Client: Which surface does my nanobody cover on its target, a bacterial AP-4-A phosphorylase?

Target sequence: MNHIWTPWRMKYIQGDAAERACAFCLAAEREDGQENLVFHRGENLFMILNRYPYTSGHMMCVPFLHVSKLDDLTSEARCELMELVAKAVRVLSDVYKPEGFNVGMNLGSVAGAGIADHLHMHIVPRWGGDTSFISILSGTRVVPESLEVTYQKVKEAWERVD

Starting nanobody: QVQLVETGGGLVQAGGSLRLSCAASGSTEGIQAMGWFRQAPGKEREFVATIEVFFGGTYYADSVKGRFTISRDNGKNMVYLQMHSLKPEDTAIYYCAALVVIEGSPGERKIYWGQGTQVTVSS

Structure prediction before any mutation:
């Protein structure tokens, strides 16, 4: 007799496995430091460095809840999200002095979300020409910095900057 | 490592249109931008168009502005070059390129290239 999978059974199985495999959920369960890249925990959300930074200091604000829709957050959590983003901009301005920022979410995989099942807000410092093929082909280099160094700079500044 | 495969090249008469496609595979999470370059016989490879992955900014060489459009399918890691009003001067091998950040080192970036696809515009 063939096993008939219902949509709710498949969703239940996938949901449990997806949450346990979620990189954000796993990071939140580990100790804060160089290995999990979490440098601040708020009431509803945490701050984490991007392991594949778009630019120096690229970070994310991530709810502890494994949810995919903005409406799954309370008003209080959405308010805290924007307060943490505002502080992230101040911290990154202090540390890196960027020329500007991209701040935003990619909701859903069609919009480009790498982890579509767990909300995250990106904060990306920007400099003119930071993604220019011509600048890179001509041999112009941005000063290299390890994630270990970035983590220390950002954490120190986060604790210092009001 | 990122692999890039171009398709859609061919022979077309002046004034015609073609659409090039480029599929990216492998370790794609570090891609910052994708773009198109071209190389005509006896000339250096030149920039055509680029699209930023994260927020979608687009940039074009002056010689193709208004005739070519770059776009991206975020869900499929595909980039496209729609070419209209083609001229014999557009004849070249067209290369897809990806600008990739190395993990933890945003000041160290690599450009990966496809094998190229020939576009020939007859007069």
């Amino acid at each position: 007799m063939n096993h008939i999978w219902t949509p709710w059974r498949m969703k239940y199985i996938q949901g449990d496995a997806a949450e346990r495999a979620c990189a954000f959920c796993l990071a939140a369960e580990r100790e804060d430091g160089q290995e999990n890249l979490v440098f601040h925990r708020g009431e509803n959300l945490f701050m984490i460095l991007n392991r594949y930074p778009y630019t120096s200091g690229h970070m994310m604000c991530v709810p502890f809840l494994h949810v995919s829709k903005l409406d799954d957050l309370t008003s209080e959590a959405r308010c805290e999200l924007m307060e943490l983003v505002a502080k992230a901009v101040r911290v990154l301005s202090d540390v890196y002095k960027p020329e500007g920022f991209n701040v935003g979410m990619n909701l859903g995989s069609v919009a480009g979300a790498g982890i579509a099942d767990h909300l995250h807000m990106h904060i990306v410092p920007r400099w003119g020409g930071d993604t220019s093929f011509i600048s890179i082909l001509s041999g112009t280099r941005v000063v290299p910095e390890s994630l270990e160094v970035t983590y220390q700079k950002v954490k120190e500044a986060w604790e210092r900057v009001d | 490592q990122v692999q890039l495969v171009e398709t859609g090249g061919g022979l077309v008469q002046a004034g015609g249109s073609l659409r090039l496609s480029c599929a990216a595979s492998g370790s794609t999470e570090g891609i910052q931008a994708m773009g198109w370059f071209r190389q005509a016989p006896g000339k250096e490879r030149e920039f055509v168009a680029t699209i930023e992955v994260f927020f979608g900014g687009t940039y074009y060489a002056d010689s193709v502005k208004g005739r070519f459009t770059i776009s991206r399918d975020n869900g499929k890691n595909m980039v496209y070059l729609q070419m209209h009003s083609l001229k014999p001067e557009d004849t070249a091998i067209y290369y897809c390129a990806a600008l990739v950040v190395i993990e933890g080192s945003p000041g160290e970036r690599k450009i990966y290239w496809g094998q190229g696809t020939q576009v020939t515009v007859s007069s």

Consultant: It covers a loop bearing target Tyr52 and Tyr54, strands around Asn102 and His122, and a hydrophobic helix carrying Phe133, Ile136 and Leu137. Numbering is sequential along each chain, not an antibody scheme. All structures and binding changes here are predicted, not measured. Each mutant is compared with the reference, the best design so far.

Client: In the nanobody's CDR2, Phe54 packs against target Tyr54, His58 and His122. Is binding enhanced by phenylalanine 54 to valine?

Consultant: Yes, predicted binding is enhanced, and this becomes the reference. Valine keeps the His122 contact and makes a backbone hydrogen bond to target Asn106. The smaller side chain may let the loop settle, as binder Phe55 now reaches target Val103 and Gly104.

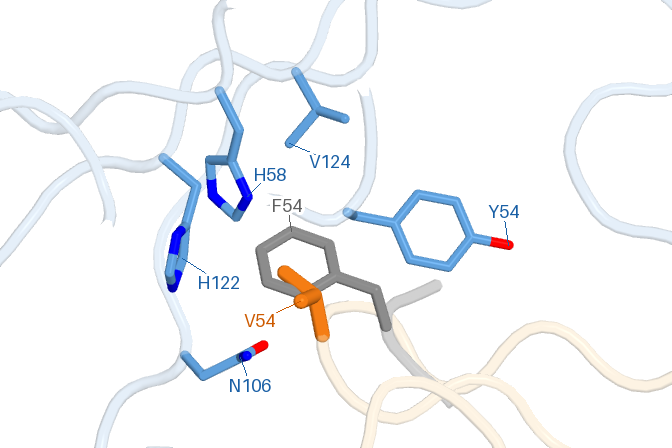
Phenylalanine 54 to valine near target Tyr54, Asn106 and His122, with the old side chain gray, the new orange and target residues blue. Throughout, dashed lines are the polar contacts of just the one model drawn; the description keeps to bonds found in a majority of the models.

Client: In CDR3, Glu103 salt-bridges target Arg51 and hydrogen-bonds to Tyr52, while Gly107 grazes target Pro144. Are glutamate 103 to proline and glycine 107 to leucine, together, harmful or helpful?

Consultant: Helpful, by prediction, so both join the reference. Proline packs against Arg51 and Tyr52 without the polar bonds, and leucine reaches target Pro53 and Leu147. Added hydrophobic contact or a stiffer loop could explain it, but neither replacement can be credited alone.

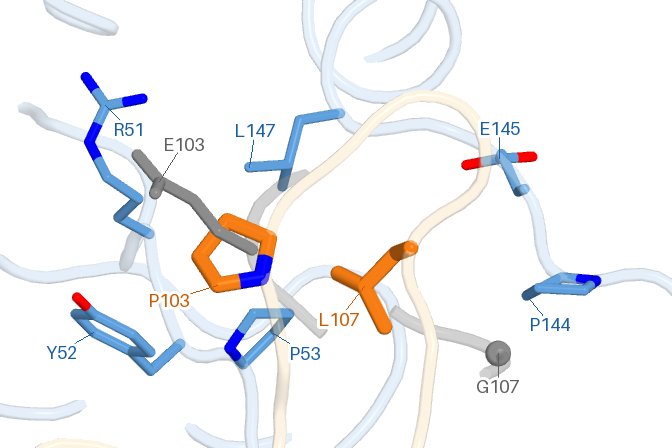
Glutamate 103 to proline and glycine 107 to leucine, near target Arg51, Tyr52, Pro53 and Leu147.

Client: Phe55 in CDR2 rests on target Asn102, Gly104 and His122. What would you expect from phenylalanine 55 to glycine?

Consultant: Probably much weaker binding, with no reliable pose predicted. Removing the ring presumably leaves those strands uncovered.

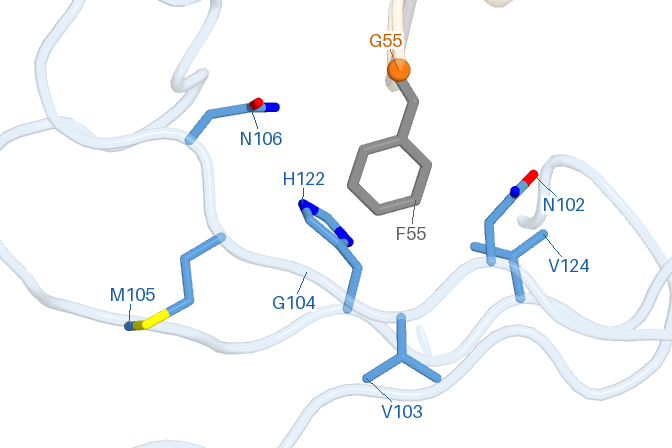
Phenylalanine 55 to glycine, overlaid on the reference pose by target Asn102, Gly104 and His122.

Client: Does phenylalanine 55 to glutamine enhance binding at that same patch?

Consultant: No, predicted binding is greatly diminished, and again the placement is uncertain. Glutamine has length, but its polar amide may be a poor substitute for a hydrophobic ring.

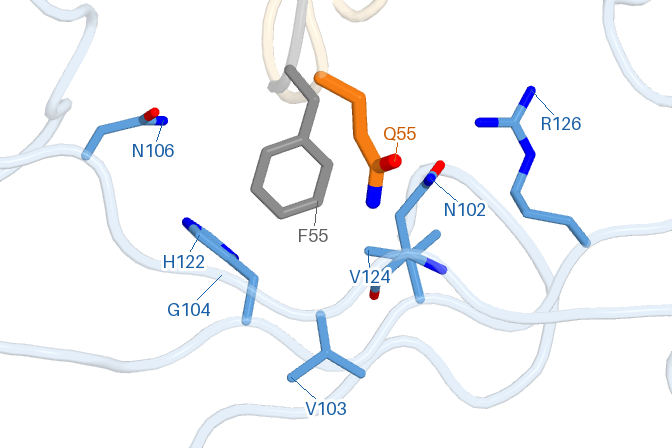
Phenylalanine 55 to glutamine, overlaid on the reference pose by target Asn102, Gly104 and His122.

Client: Ala33 in CDR1 touches target Phe133. Is alanine 33 to phenylalanine harmful or helpful?

Consultant: Harmful in the model. The ring lies against target Tyr54 instead, and binder Thr50 also loses Phe133. There seems to be too little room for it.

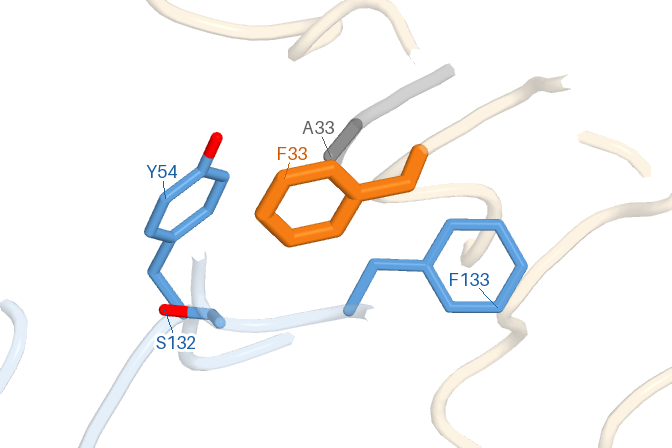
Alanine 33 to phenylalanine, near target Tyr54 and Phe133.

Client: Ser105 in CDR3 only brushes target Ser146 and Glu148. What might serine 105 to aspartate do?

Consultant: Probably nothing to binding. Aspartate meets Ser146 but sits near the like-charged Glu148, and the two effects may cancel.

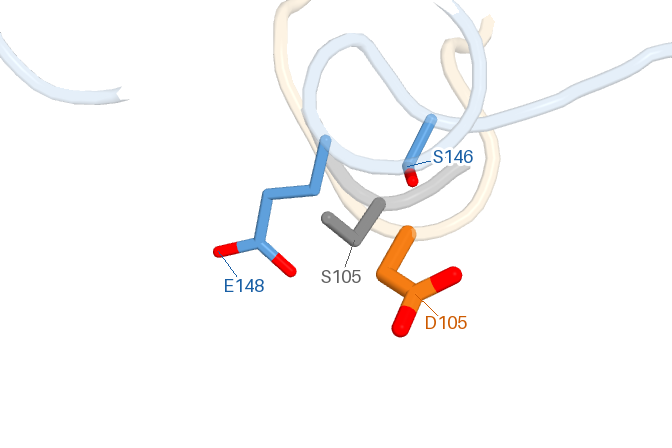
Serine 105 to aspartate, near target Ser146 and Glu148.

Client: Glu52 in CDR2 salt-bridges target Arg126 and hydrogen-bonds to Tyr54, with Asp130 nearby. Is binding enhanced by glutamate 52 to lysine?

Consultant: No, it is predicted to fall sharply, with no dependable pose. Lysine likely trades attraction to Arg126 for repulsion, which Asp130 apparently cannot offset.

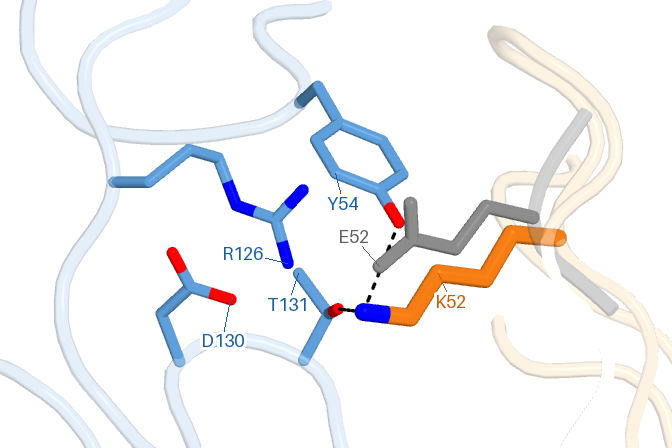
Glutamate 52 to lysine, overlaid near target Tyr54, Arg126 and Asp130.

Client: Back at Phe55, on the target's strands, is phenylalanine 55 to leucine harmful or helpful?

Consultant: Neither; it is predicted to be roughly neutral, so phenylalanine stays. Leucine covers the same Asn102, Gly104 and His122, suggesting that hydrophobic bulk matters more than aromaticity.

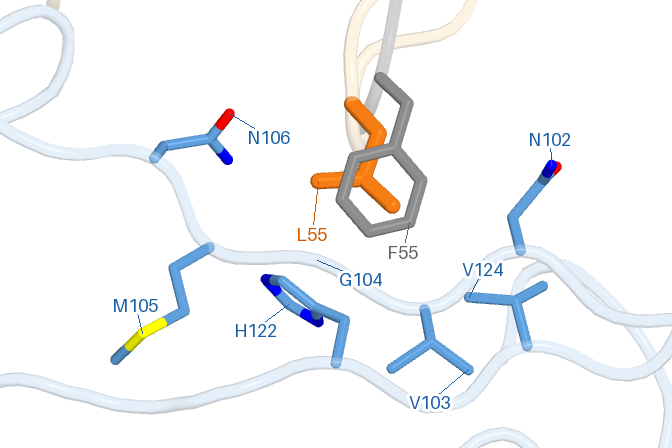
Phenylalanine 55 to leucine, near target Asn102, Gly104 and His122.

Client: In CDR3, Val101 touches target Tyr52, while Arg109 hydrogen-bonds to the backbone of target Pro53 and Tyr54 and lies against Ile136. What about valine 101 to tyrosine with arginine 109 to glutamine?

Consultant: I would expect much weaker binding. Tyrosine adds contact with Pro53, but glutamine gives up arginine's partners for a hydrogen bond to target Arg141, and binder Leu107 loses target Leu147. Either replacement could be responsible.

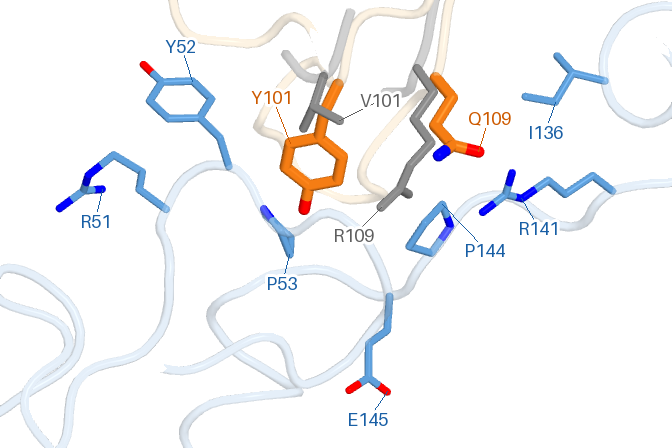
Valine 101 to tyrosine and arginine 109 to glutamine, near target Tyr52, Pro53, Ile136 and Arg141.

Client: Leu99 in CDR3 packs against target Phe133 and Ile136. Does leucine 99 to asparagine enhance binding?

Consultant: No, predicted binding is essentially unaltered. Asparagine keeps only Phe133, so the Ile136 contact looks dispensable here.

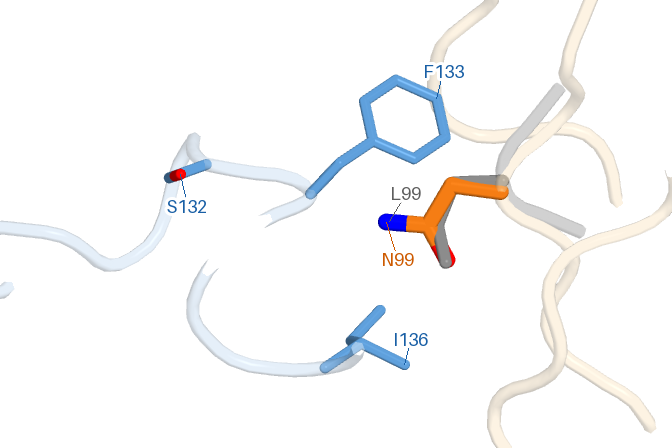
Leucine 99 to asparagine, near target Phe133 and Ile136.

Client: Returning to Glu52, the partner of target Arg126, is glutamate 52 to tyrosine harmful or helpful?

Consultant: The prediction is harmful, though less so than lysine. Tyrosine packs against target Tyr54 and Thr131 and hydrogen-bonds to the Thr131 backbone, but the salt bridge is gone. Both replacements point to a need for negative charge.

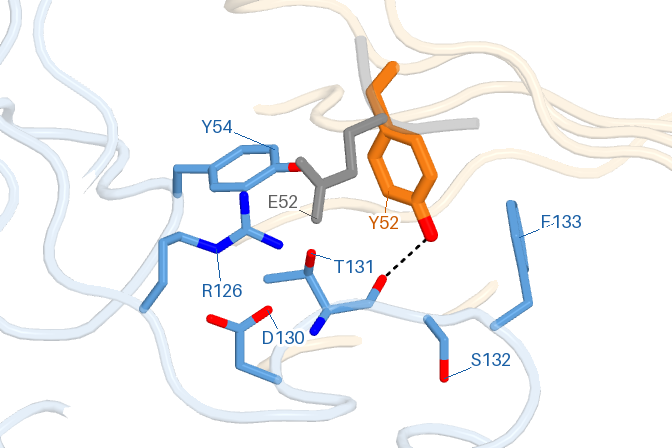
Glutamate 52 to tyrosine, near target Tyr54, Arg126 and Thr131.

Client: With Phe55 on the target's strands and CDR3's Ala97 against target Phe133, what would phenylalanine 55 to histidine plus alanine 97 to methionine do?

Consultant: Probably weaken binding greatly; the model finds no convincing pose. Polar histidine would fit the pattern at 55, but methionine might also crowd Phe133, and the two cannot be separated.

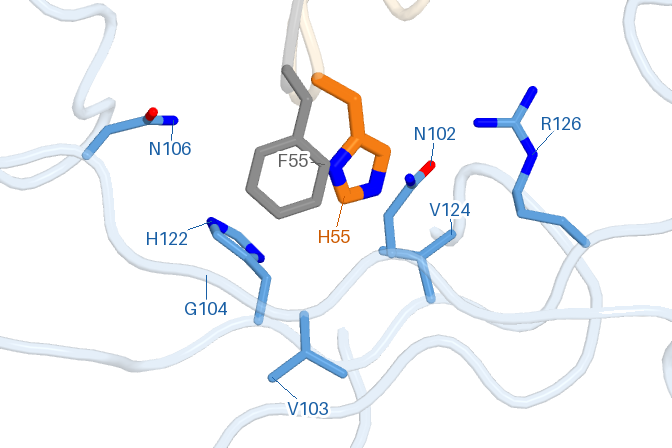
Phenylalanine 55 to histidine, overlaid on the reference pose by target Asn102, Gly104 and His122.

Client: In CDR1, Gly30 and Met34 scarcely reach target Tyr52 and Phe133, respectively. Is binding enhanced by glycine 30 to serine with methionine 34 to threonine?

Consultant: No, it is predicted to diminish. Serine meets Tyr52 while binder Glu29 loses it, and threonine remains marginal. These contacts do not clearly explain the decline.

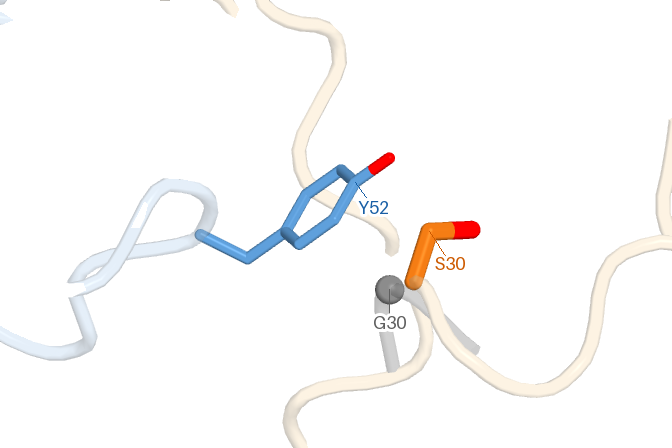
Glycine 30 to serine, near target Tyr52.

Client: Ile111 in CDR3 sits against target Phe133, Ile136 and Leu137. Is isoleucine 111 to threonine harmful or helpful?

Consultant: Neither, as modelled. Threonine hydrogen-bonds to the Ile136 backbone. Binder Ala33, Ala97 and Leu99 lose target Phe133 while framework Phe47 gains it, so repacking may compensate.

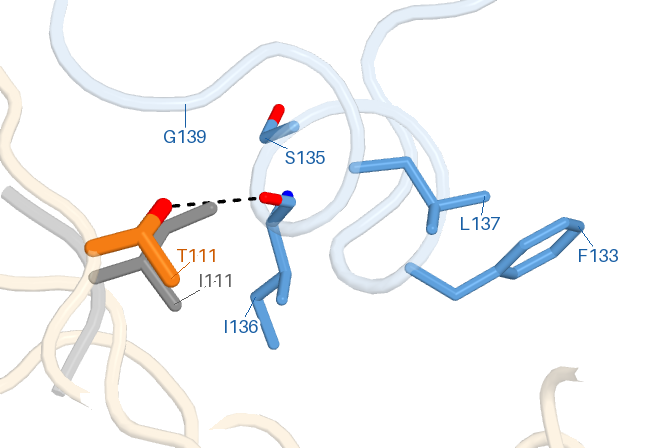
Isoleucine 111 to threonine, near target Phe133, Ile136 and Leu137.

Client: CDR1's Glu29 touches target Tyr52, and CDR3's Pro103 touches target Arg51 and Tyr52. What would you expect from glutamate 29 to methionine with proline 103 to histidine?

Consultant: Probably no change in binding. Both keep those contacts, and histidine adds a hydrogen bond to the Arg51 backbone. This edge appears tolerant.

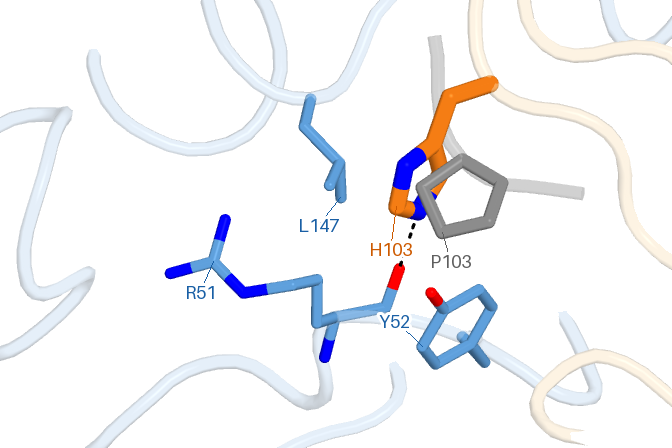
Proline 103 to histidine, near target Arg51 and Tyr52.

Client: Arg109 links the target's Pro53 and Tyr54 backbone with Ile136. Does arginine 109 to glycine, alone, enhance binding?

Consultant: No, computed binding is diminished. Glycine makes no lasting contact, and binder Val101 loses target Tyr52. Arginine's reach and hydrogen bonds probably brace CDR3 against the target.

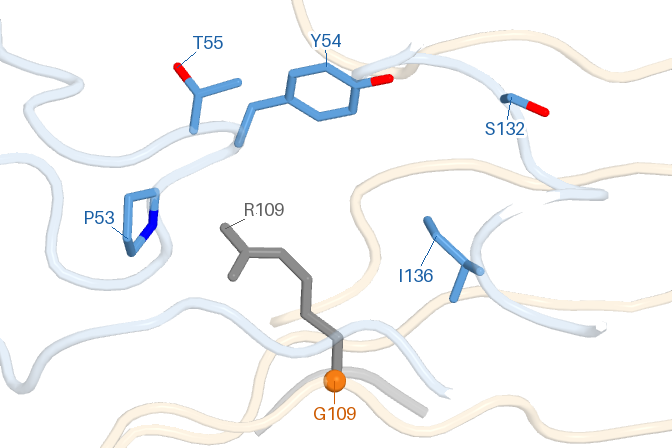
Arginine 109 to glycine, near target Pro53, Tyr54 and Ile136.

Client: For Ala33, beside target Phe133, is alanine 33 to proline harmful or helpful?

Consultant: Neither; the prediction is roughly neutral. Proline keeps the Phe133 contact, presumably being compact enough to fit where phenylalanine does not.

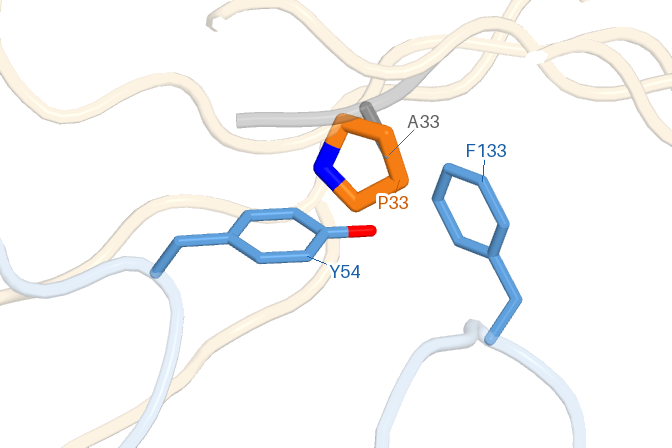
Alanine 33 to proline, near target Tyr54 and Phe133.

Client: Gly57 in CDR2 has no consistent contact with the target. What might glycine 57 to asparagine do?

Consultant: Probably strengthen binding, and it enters the reference. Asparagine only skims target Asn102 and Arg126, which hardly explains the gain. Binder Phe55 regains target Val103, so the loop may sit better.

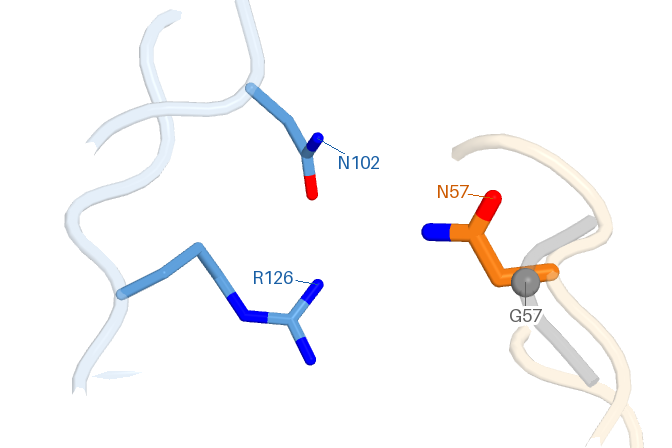
Glycine 57 to asparagine, near target Asn102 and Arg126.

Client: Which design is best overall?

Consultant: The one carrying Val54, Asn57, Pro103 and Leu107. It is predicted to bind far better than the starting nanobody, with a confidently modelled interface.

Final nanobody: QVQLVETGGGLVQAGGSLRLSCAASGSTEGIQAMGWFRQAPGKEREFVATIEVVFGNTYYADSVKGRFTISRDNGKNMVYLQMHSLKPEDTAIYYCAALVVIPGSPLERKIYWGQGTQVTVSS

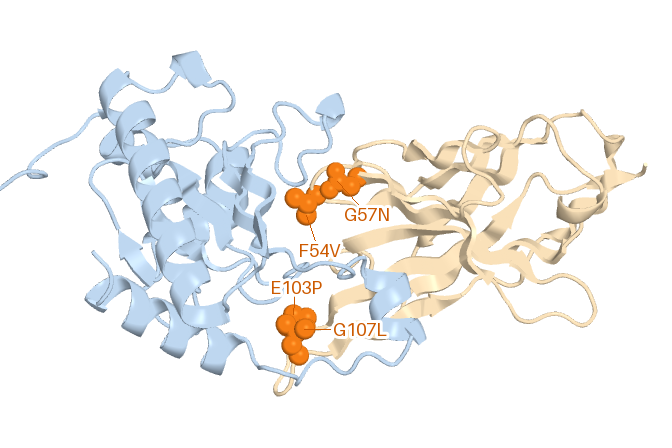
The final complex, with the target pale blue, the nanobody pale orange and the changed side chains as orange spheres.

Client: What does this target want from a binder?

Consultant: The predictions favor a bulky hydrophobe, phenylalanine or leucine, at binder position 55 over the target's strands, glutamate at 52 facing target Arg126, and arginine at 109 reaching the target's Pro53 backbone. Around these, they favor valine at 54, asparagine at 57, and proline at 103 paired with leucine at 107. Target Phe133 suits a compact residue at binder position 33, while 99 and 111 each tolerate a polar replacement. They argue against glycine or polar residues at 55, losing or reversing the charge at 52, stripping the side chain from 109, and a large ring at 33.